User: Burying a nonpolar patch is favorable, but burying a charge strips away its water. How can a nanobody cover a site that mixes the two? The target is an ABC transporter domain-containing protein from the Terrabacteria group.

Target sequence: MIHISHLTKTFESASDVHALKDVSLDISDGDIFGIIGISGAGKSTLVRCLNMLERPTSGSIEVDGIEVCKLKGRELHEYRRRVAMIFQAFGLLAQKTVLDNVCFPFLASKGTVSAQDKQTAQDLLARVGLASKANAYPAQLSGGQQQRVAIARALACNPEYILCDEATSALDPASTASVLDLLKTINKETGVTIIIITHSMDVVRSTCNNVAVLCHGEIVEKGNVEQVFAHPSHKITKQLLGVEDWHE

Starting nanobody: EVQLVESGGGLVQPGGSLRLSCAASGFTFRLDKMYWVRQAPGKGLEWVSEINPGGTTTKYPDSVKGRFTISRDNAKNTLYLQMNSLRPEDTAVYYCAKLRGFRLFGLSLYRGQGTLVTVSS

Model: It has to fit the site's helices and loops while supplying partners for the polar groups it covers. The structures and binding effects discussed here are computed predictions, not experimental findings. Each candidate is compared with the parent sequence, the best design up to that point.

User: What does L104F do in the binder's CDR3?

Model: It is predicted to be tolerated, ranking about level with the parent sequence, which keeps leucine. Leucine rests against target L155 and T190, and phenylalanine against R127, I186 and T190. Both hydrogen-bond to R127 through their backbone. Binder R103 adds hydrogen bonds to target N158 and T190, without a net benefit.

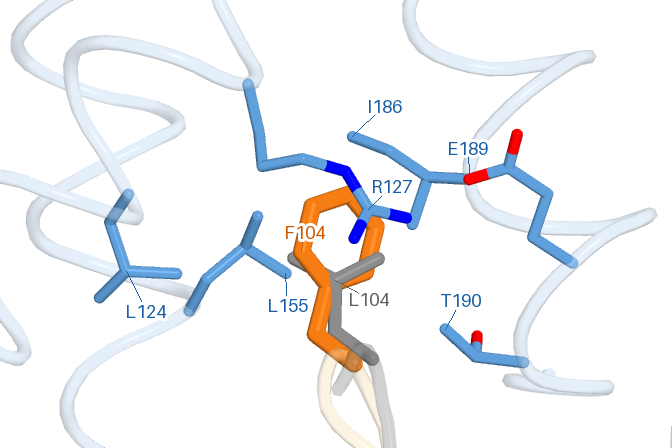
L104F near target R127, L155, I186 and T190, with the old side chain gray, the new one orange and target residues blue. Each close-up shows one of several predicted models, with close polar atoms joined by dashes; a bond that most other predictions lack is treated as absent in the text.

User: And F105R, next door?

Model: This candidate scores far below the parent sequence. Phenylalanine lies against target D123 and L124, while the arginine variant cannot be placed reliably. Although D123 offers an opposite charge, the ring's nonpolar surface probably matters more.

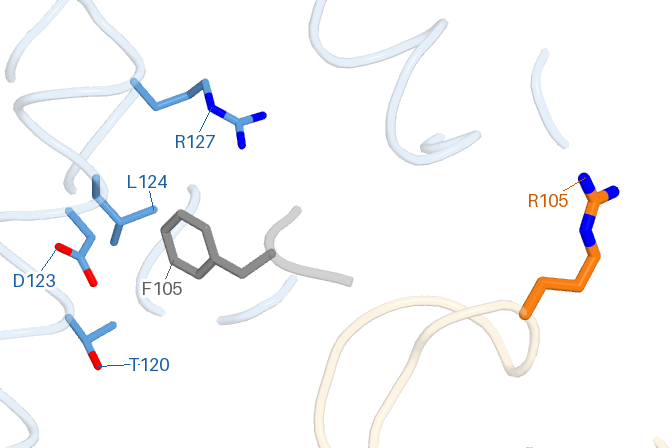
F105R overlaid on the parent pose, near target D123 and L124.

User: How does N52S fare in CDR2?

Model: It is expected to be a much weaker binder. Asparagine only grazes target D64 and G65, yet serine leaves the binding position uncertain. Such light contacts do not explain the loss.

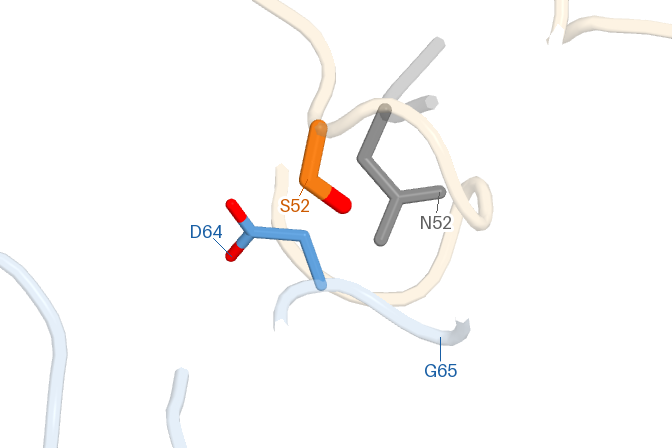
N52S beside target D64 and G65.

User: What about G101L in CDR3?

Model: The substitution is predicted to be severely damaging. The glycine backbone hydrogen-bonds to target N158, and no dependable complex emerges with leucine. The loop may need glycine's small size or unusual backbone freedom.

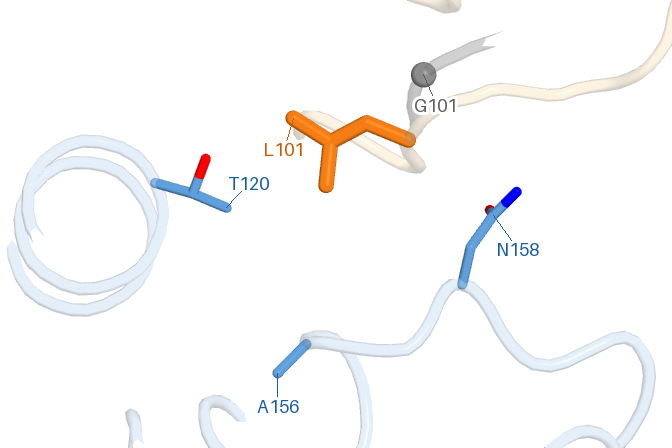
G101L near target T120, A156 and N158.

User: What happens with R103Q in that loop?

Model: It gives a far poorer predicted binder. Arginine forms a salt bridge with target E160, hydrogen-bonds to the P159 backbone and touches T190. The variant's placement is unclear, but shorter, neutral glutamine cannot form that salt bridge, which plausibly contributes.

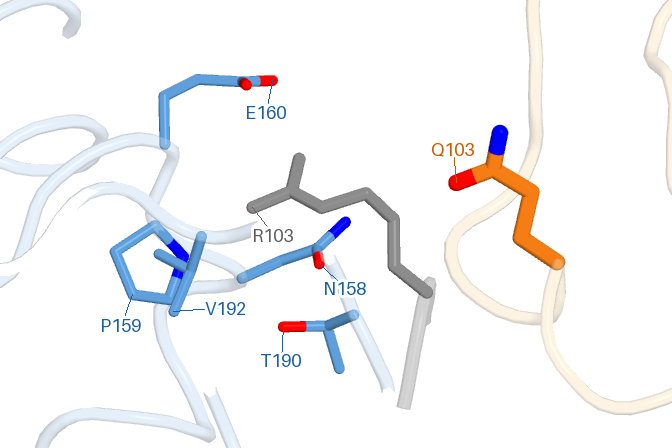
R103Q superimposed on the parent pose, with target P159, E160 and T190.

User: Back in CDR2, what does N52H do?

Model: It scores far below the parent sequence. Asparagine's faint contact with target D64 and G65 gives way to an unresolved binding arrangement. Since smaller serine and larger histidine both fare badly, asparagine's particular geometry may help shape the loop.

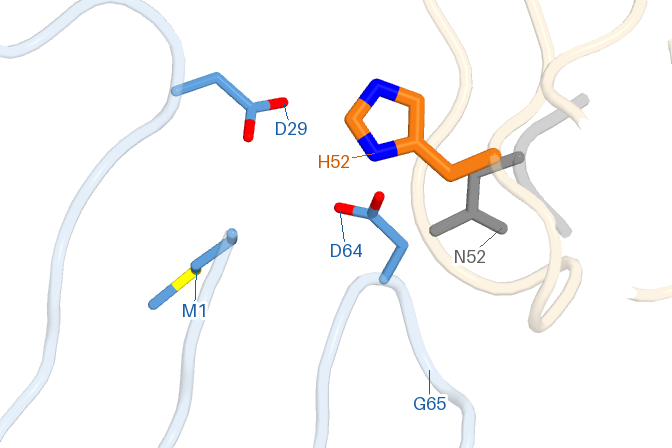
N52H near target D29, D64 and G65.

User: And T28V in CDR1?

Model: This is predicted to be advantageous, and the candidate becomes the parent sequence. Threonine merely brushes target R74, E75 and E78, whereas valine settles against R74 and E78. Exchanging a hydroxyl for a methyl probably suits the hydrocarbon stems of those charged side chains.

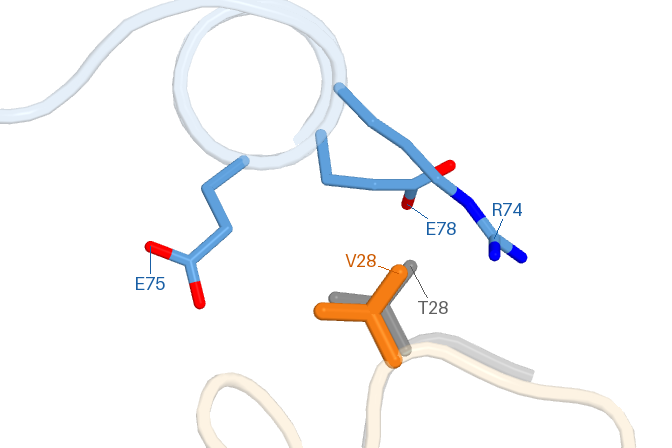
T28V beside target R74, E75 and E78.

User: How about L31R, also in CDR1?

Model: A much weaker binder is expected. Leucine nestles among target I66, E75 and E78, with its backbone hydrogen-bonded to R82. Arginine yields no trustworthy arrangement despite the nearby glutamates, suggesting that this spot prefers a compact nonpolar group.

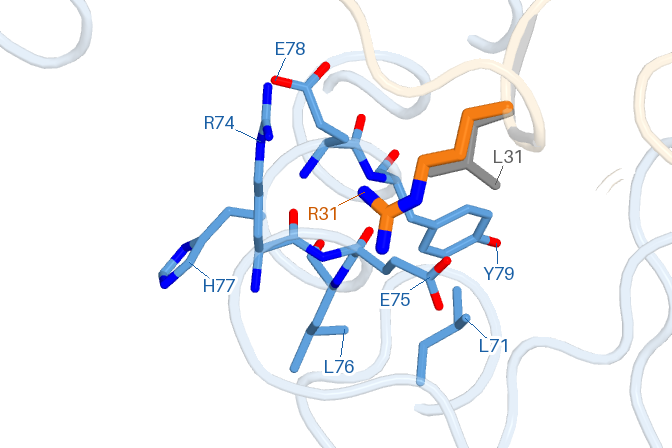
L31R overlaid on the parent pose, near target E75, E78 and Y79.

User: What is the effect of G54H in CDR2?

Model: It is predicted to be highly damaging. Glycine makes a backbone-to-backbone hydrogen bond with target D64, while the histidine variant has no clear binding position. A side chain may obstruct that close approach.

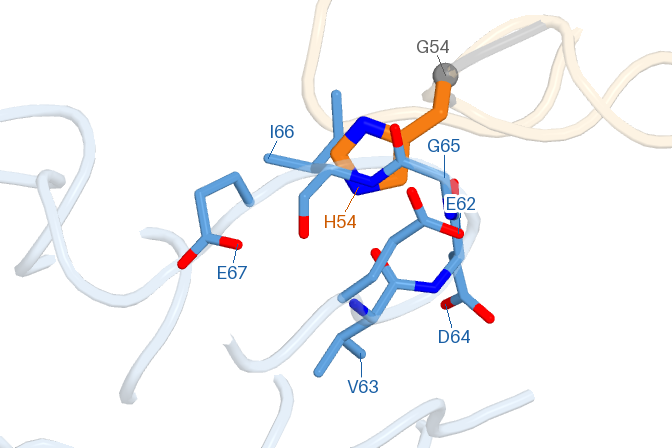
G54H placed on the parent pose, beside target D64, G65 and I66.

User: What does F102H do in CDR3?

Model: It is a better predicted binder and becomes the parent sequence, retaining T28V. Phenylalanine contacts target F106, T120, A156 and N158. Histidine keeps the N158 contact and hydrogen-bonds to the L155 backbone, which may outweigh the lost packing. Elsewhere, binder L31 gains contact with target Y79, the binder R103 backbone bonds to target N158, and binder L104 loses contact with target L155.

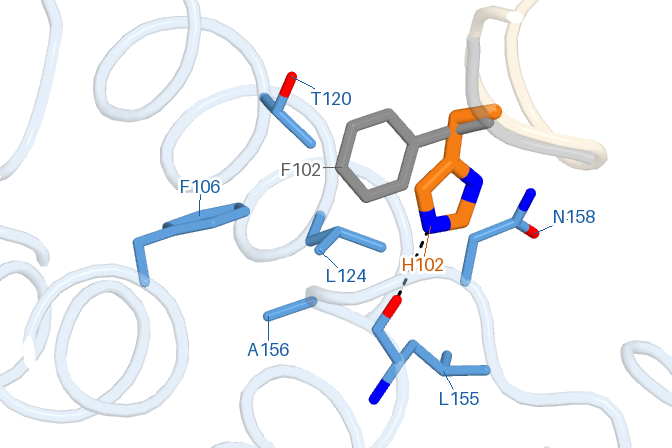
F102H among target F106, T120, L155, A156 and N158.

User: And F27Y in CDR1?

Model: It is predicted to be tolerated, with essentially no change, and is not carried forward. Phenylalanine scarcely reaches target R74 and tyrosine makes no consistent target contact, so the added hydroxyl appears to contribute little.

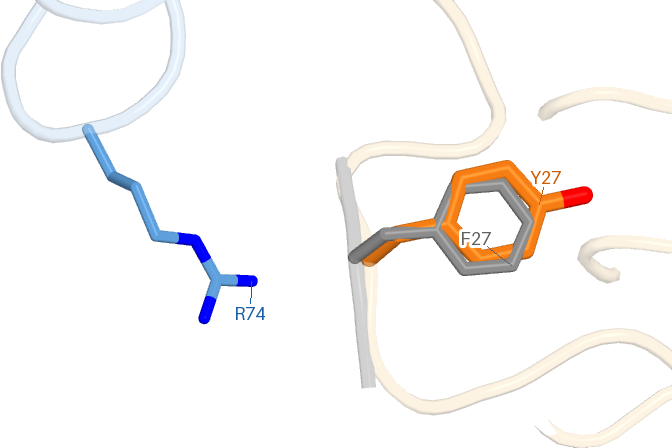
F27Y with target R74.

User: How does G54Y fare in CDR2?

Model: This candidate is a far poorer predicted binder. Glycine's backbone pairs with that of target D64, but tyrosine, like histidine, leaves the complex poorly defined. Either ring could crowd the target or distort the turn.

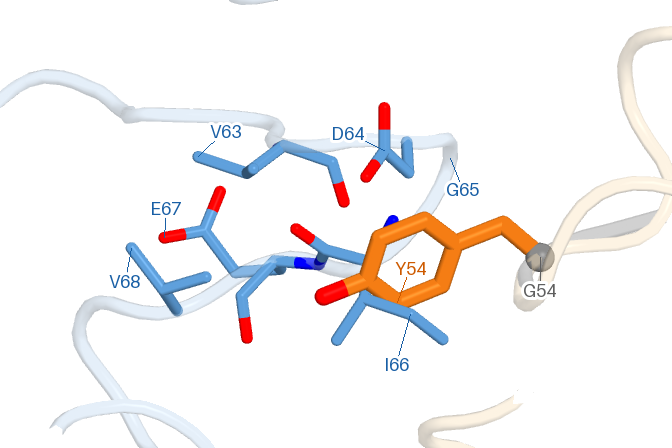
G54Y superimposed on the parent pose, near target D64, G65 and I66.

User: What about L104Q in CDR3?

Model: It scores far below the parent sequence. Leucine sits against target T190, whereas glutamine only skims R127. Binder R103 loses its hydrogen bond to target P159, and binder R30 and L31 lose contact with target I66 and Y79, respectively. Given the earlier tolerance of phenylalanine, nonpolar bulk here may help seat the wider interface.

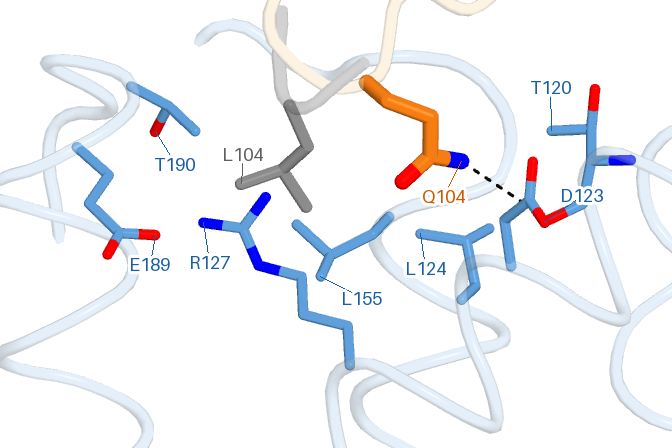
L104Q near target R127, L155 and T190.

User: What follows from L31D in CDR1?

Model: It is expected to be a much weaker binder. Leucine now touches target I66, E75, E78 and Y79, while the aspartate variant cannot be positioned with confidence. As with arginine, lost nonpolar packing is a likely cause, perhaps compounded by repulsion from the glutamates.

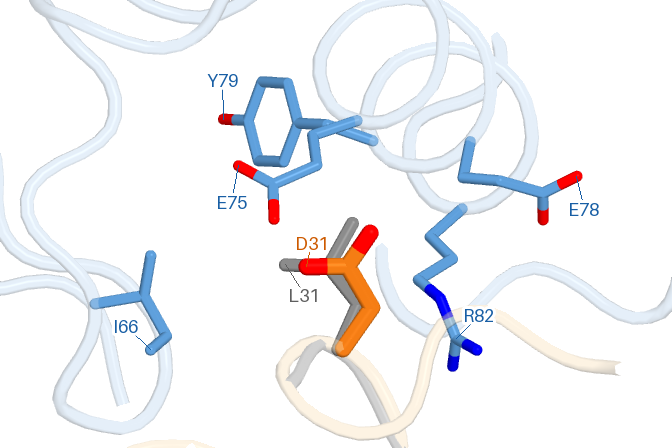
L31D overlaid on the parent pose, among target I66, E75, E78, Y79 and R82.

User: And L104D in CDR3?

Model: The substitution is predicted to be strongly damaging. Aspartate touches target T190 as leucine does, but binder R103 no longer does. Binder R30 and L31 again lose target I66 and Y79, although binder H102 gains target L124. Keeping a contact seems insufficient when the side chain is costly to pull out of water.

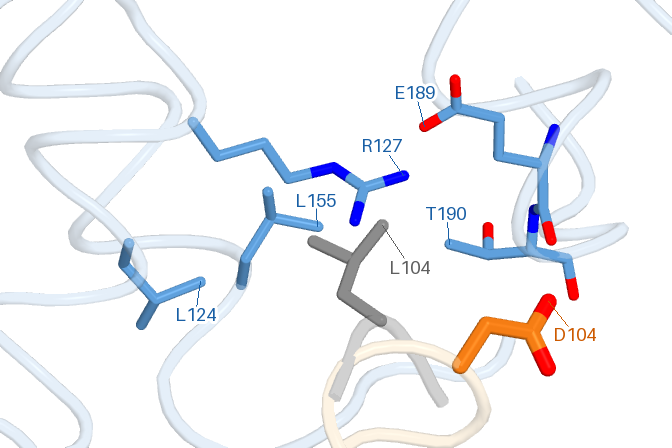
L104D beside target L124, R127, E189 and T190.

User: What does V28R do in CDR1?

Model: The result is a much poorer predicted binder. Arginine retains valine's contacts with target R74 and E78 but brings a positive charge close to R74. Repulsion may displace the loop, since binder L31 loses contact with target I66, E75 and Y79.

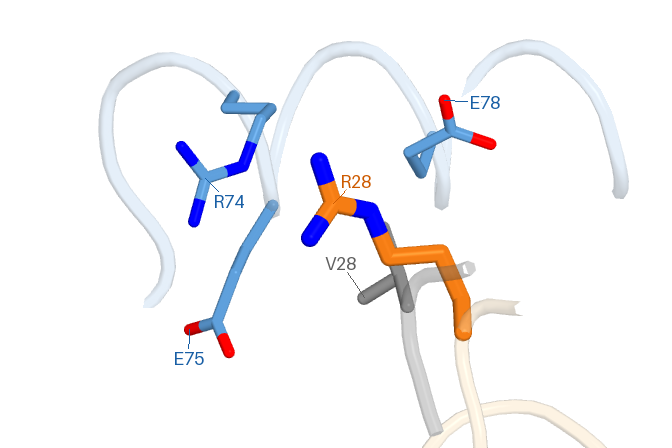
V28R near target R74, E75 and E78.

User: How about G101D in CDR3?

Model: It scores far below the parent sequence. Glycine's backbone hydrogen bond to target N158 gives way to a glancing contact, and binder P53 loses target I66. Together with the leucine result, this suggests a constraint of space or backbone shape more than charge.

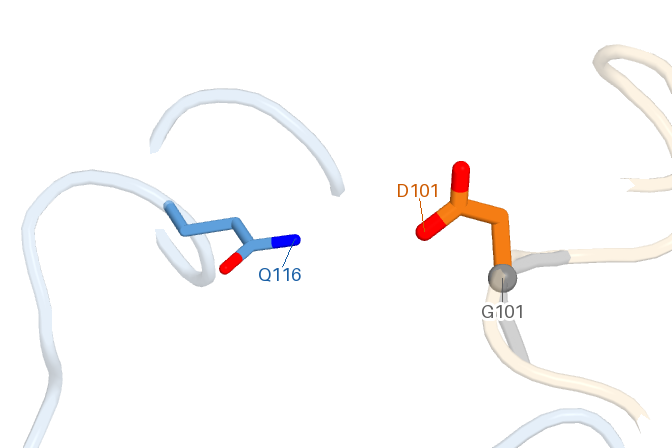
G101D with target Q116.

User: Which design ranks highest overall?

Model: The one carrying T28V/F102H, which is expected to be a much stronger binder than the starting nanobody.

Its sequence: EVQLVESGGGLVQPGGSLRLSCAASGFVFRLDKMYWVRQAPGKGLEWVSEINPGGTTTKYPDSVKGRFTISRDNAKNTLYLQMNSLRPEDTAVYYCAKLRGHRLFGLSLYRGQGTLVTVSS

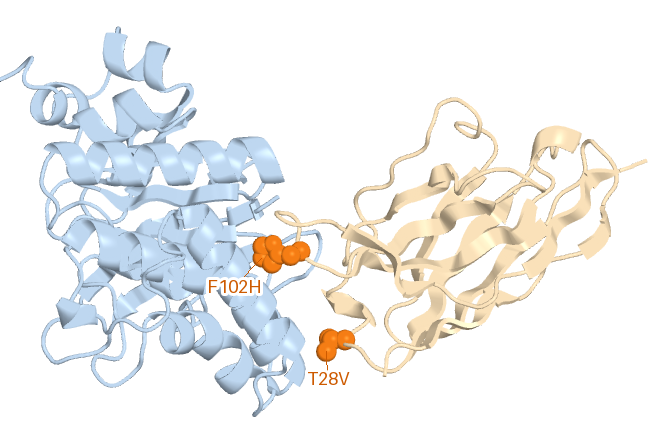
The whole final complex, with the target pale blue, the binder pale orange and the T28V/F102H side chains as orange spheres.

User: What does this target want from a binder?

Model: In CDR1, the predictions favor nonpolar side chains even amid target charges: binder V28 against target R74 and E78, and binder L31 against target I66, E75, E78 and Y79. Alongside them, binder R30 and D32 form salt bridges with target E75 and R82, respectively.

In CDR2, they favor keeping N52 and G54, both hydrogen-bonded to the target D64 backbone in the final model.

In CDR3, they favor glycine at 101 beside target N158, histidine at 102 bonding to the target L155 backbone, and arginine at 103 paired with target E160. Nonpolar bulk suits binder 104 against target T190 and binder 105 against target D123 and L124.

The predictions argue against arginine at binder 28 or 105, either charge at 31, serine or histidine at 52, rings at 54, leucine or aspartate at 101, glutamine at 103, and polar side chains at 104. A nearby opposite charge is not, by itself, a reason to give up a nonpolar contact.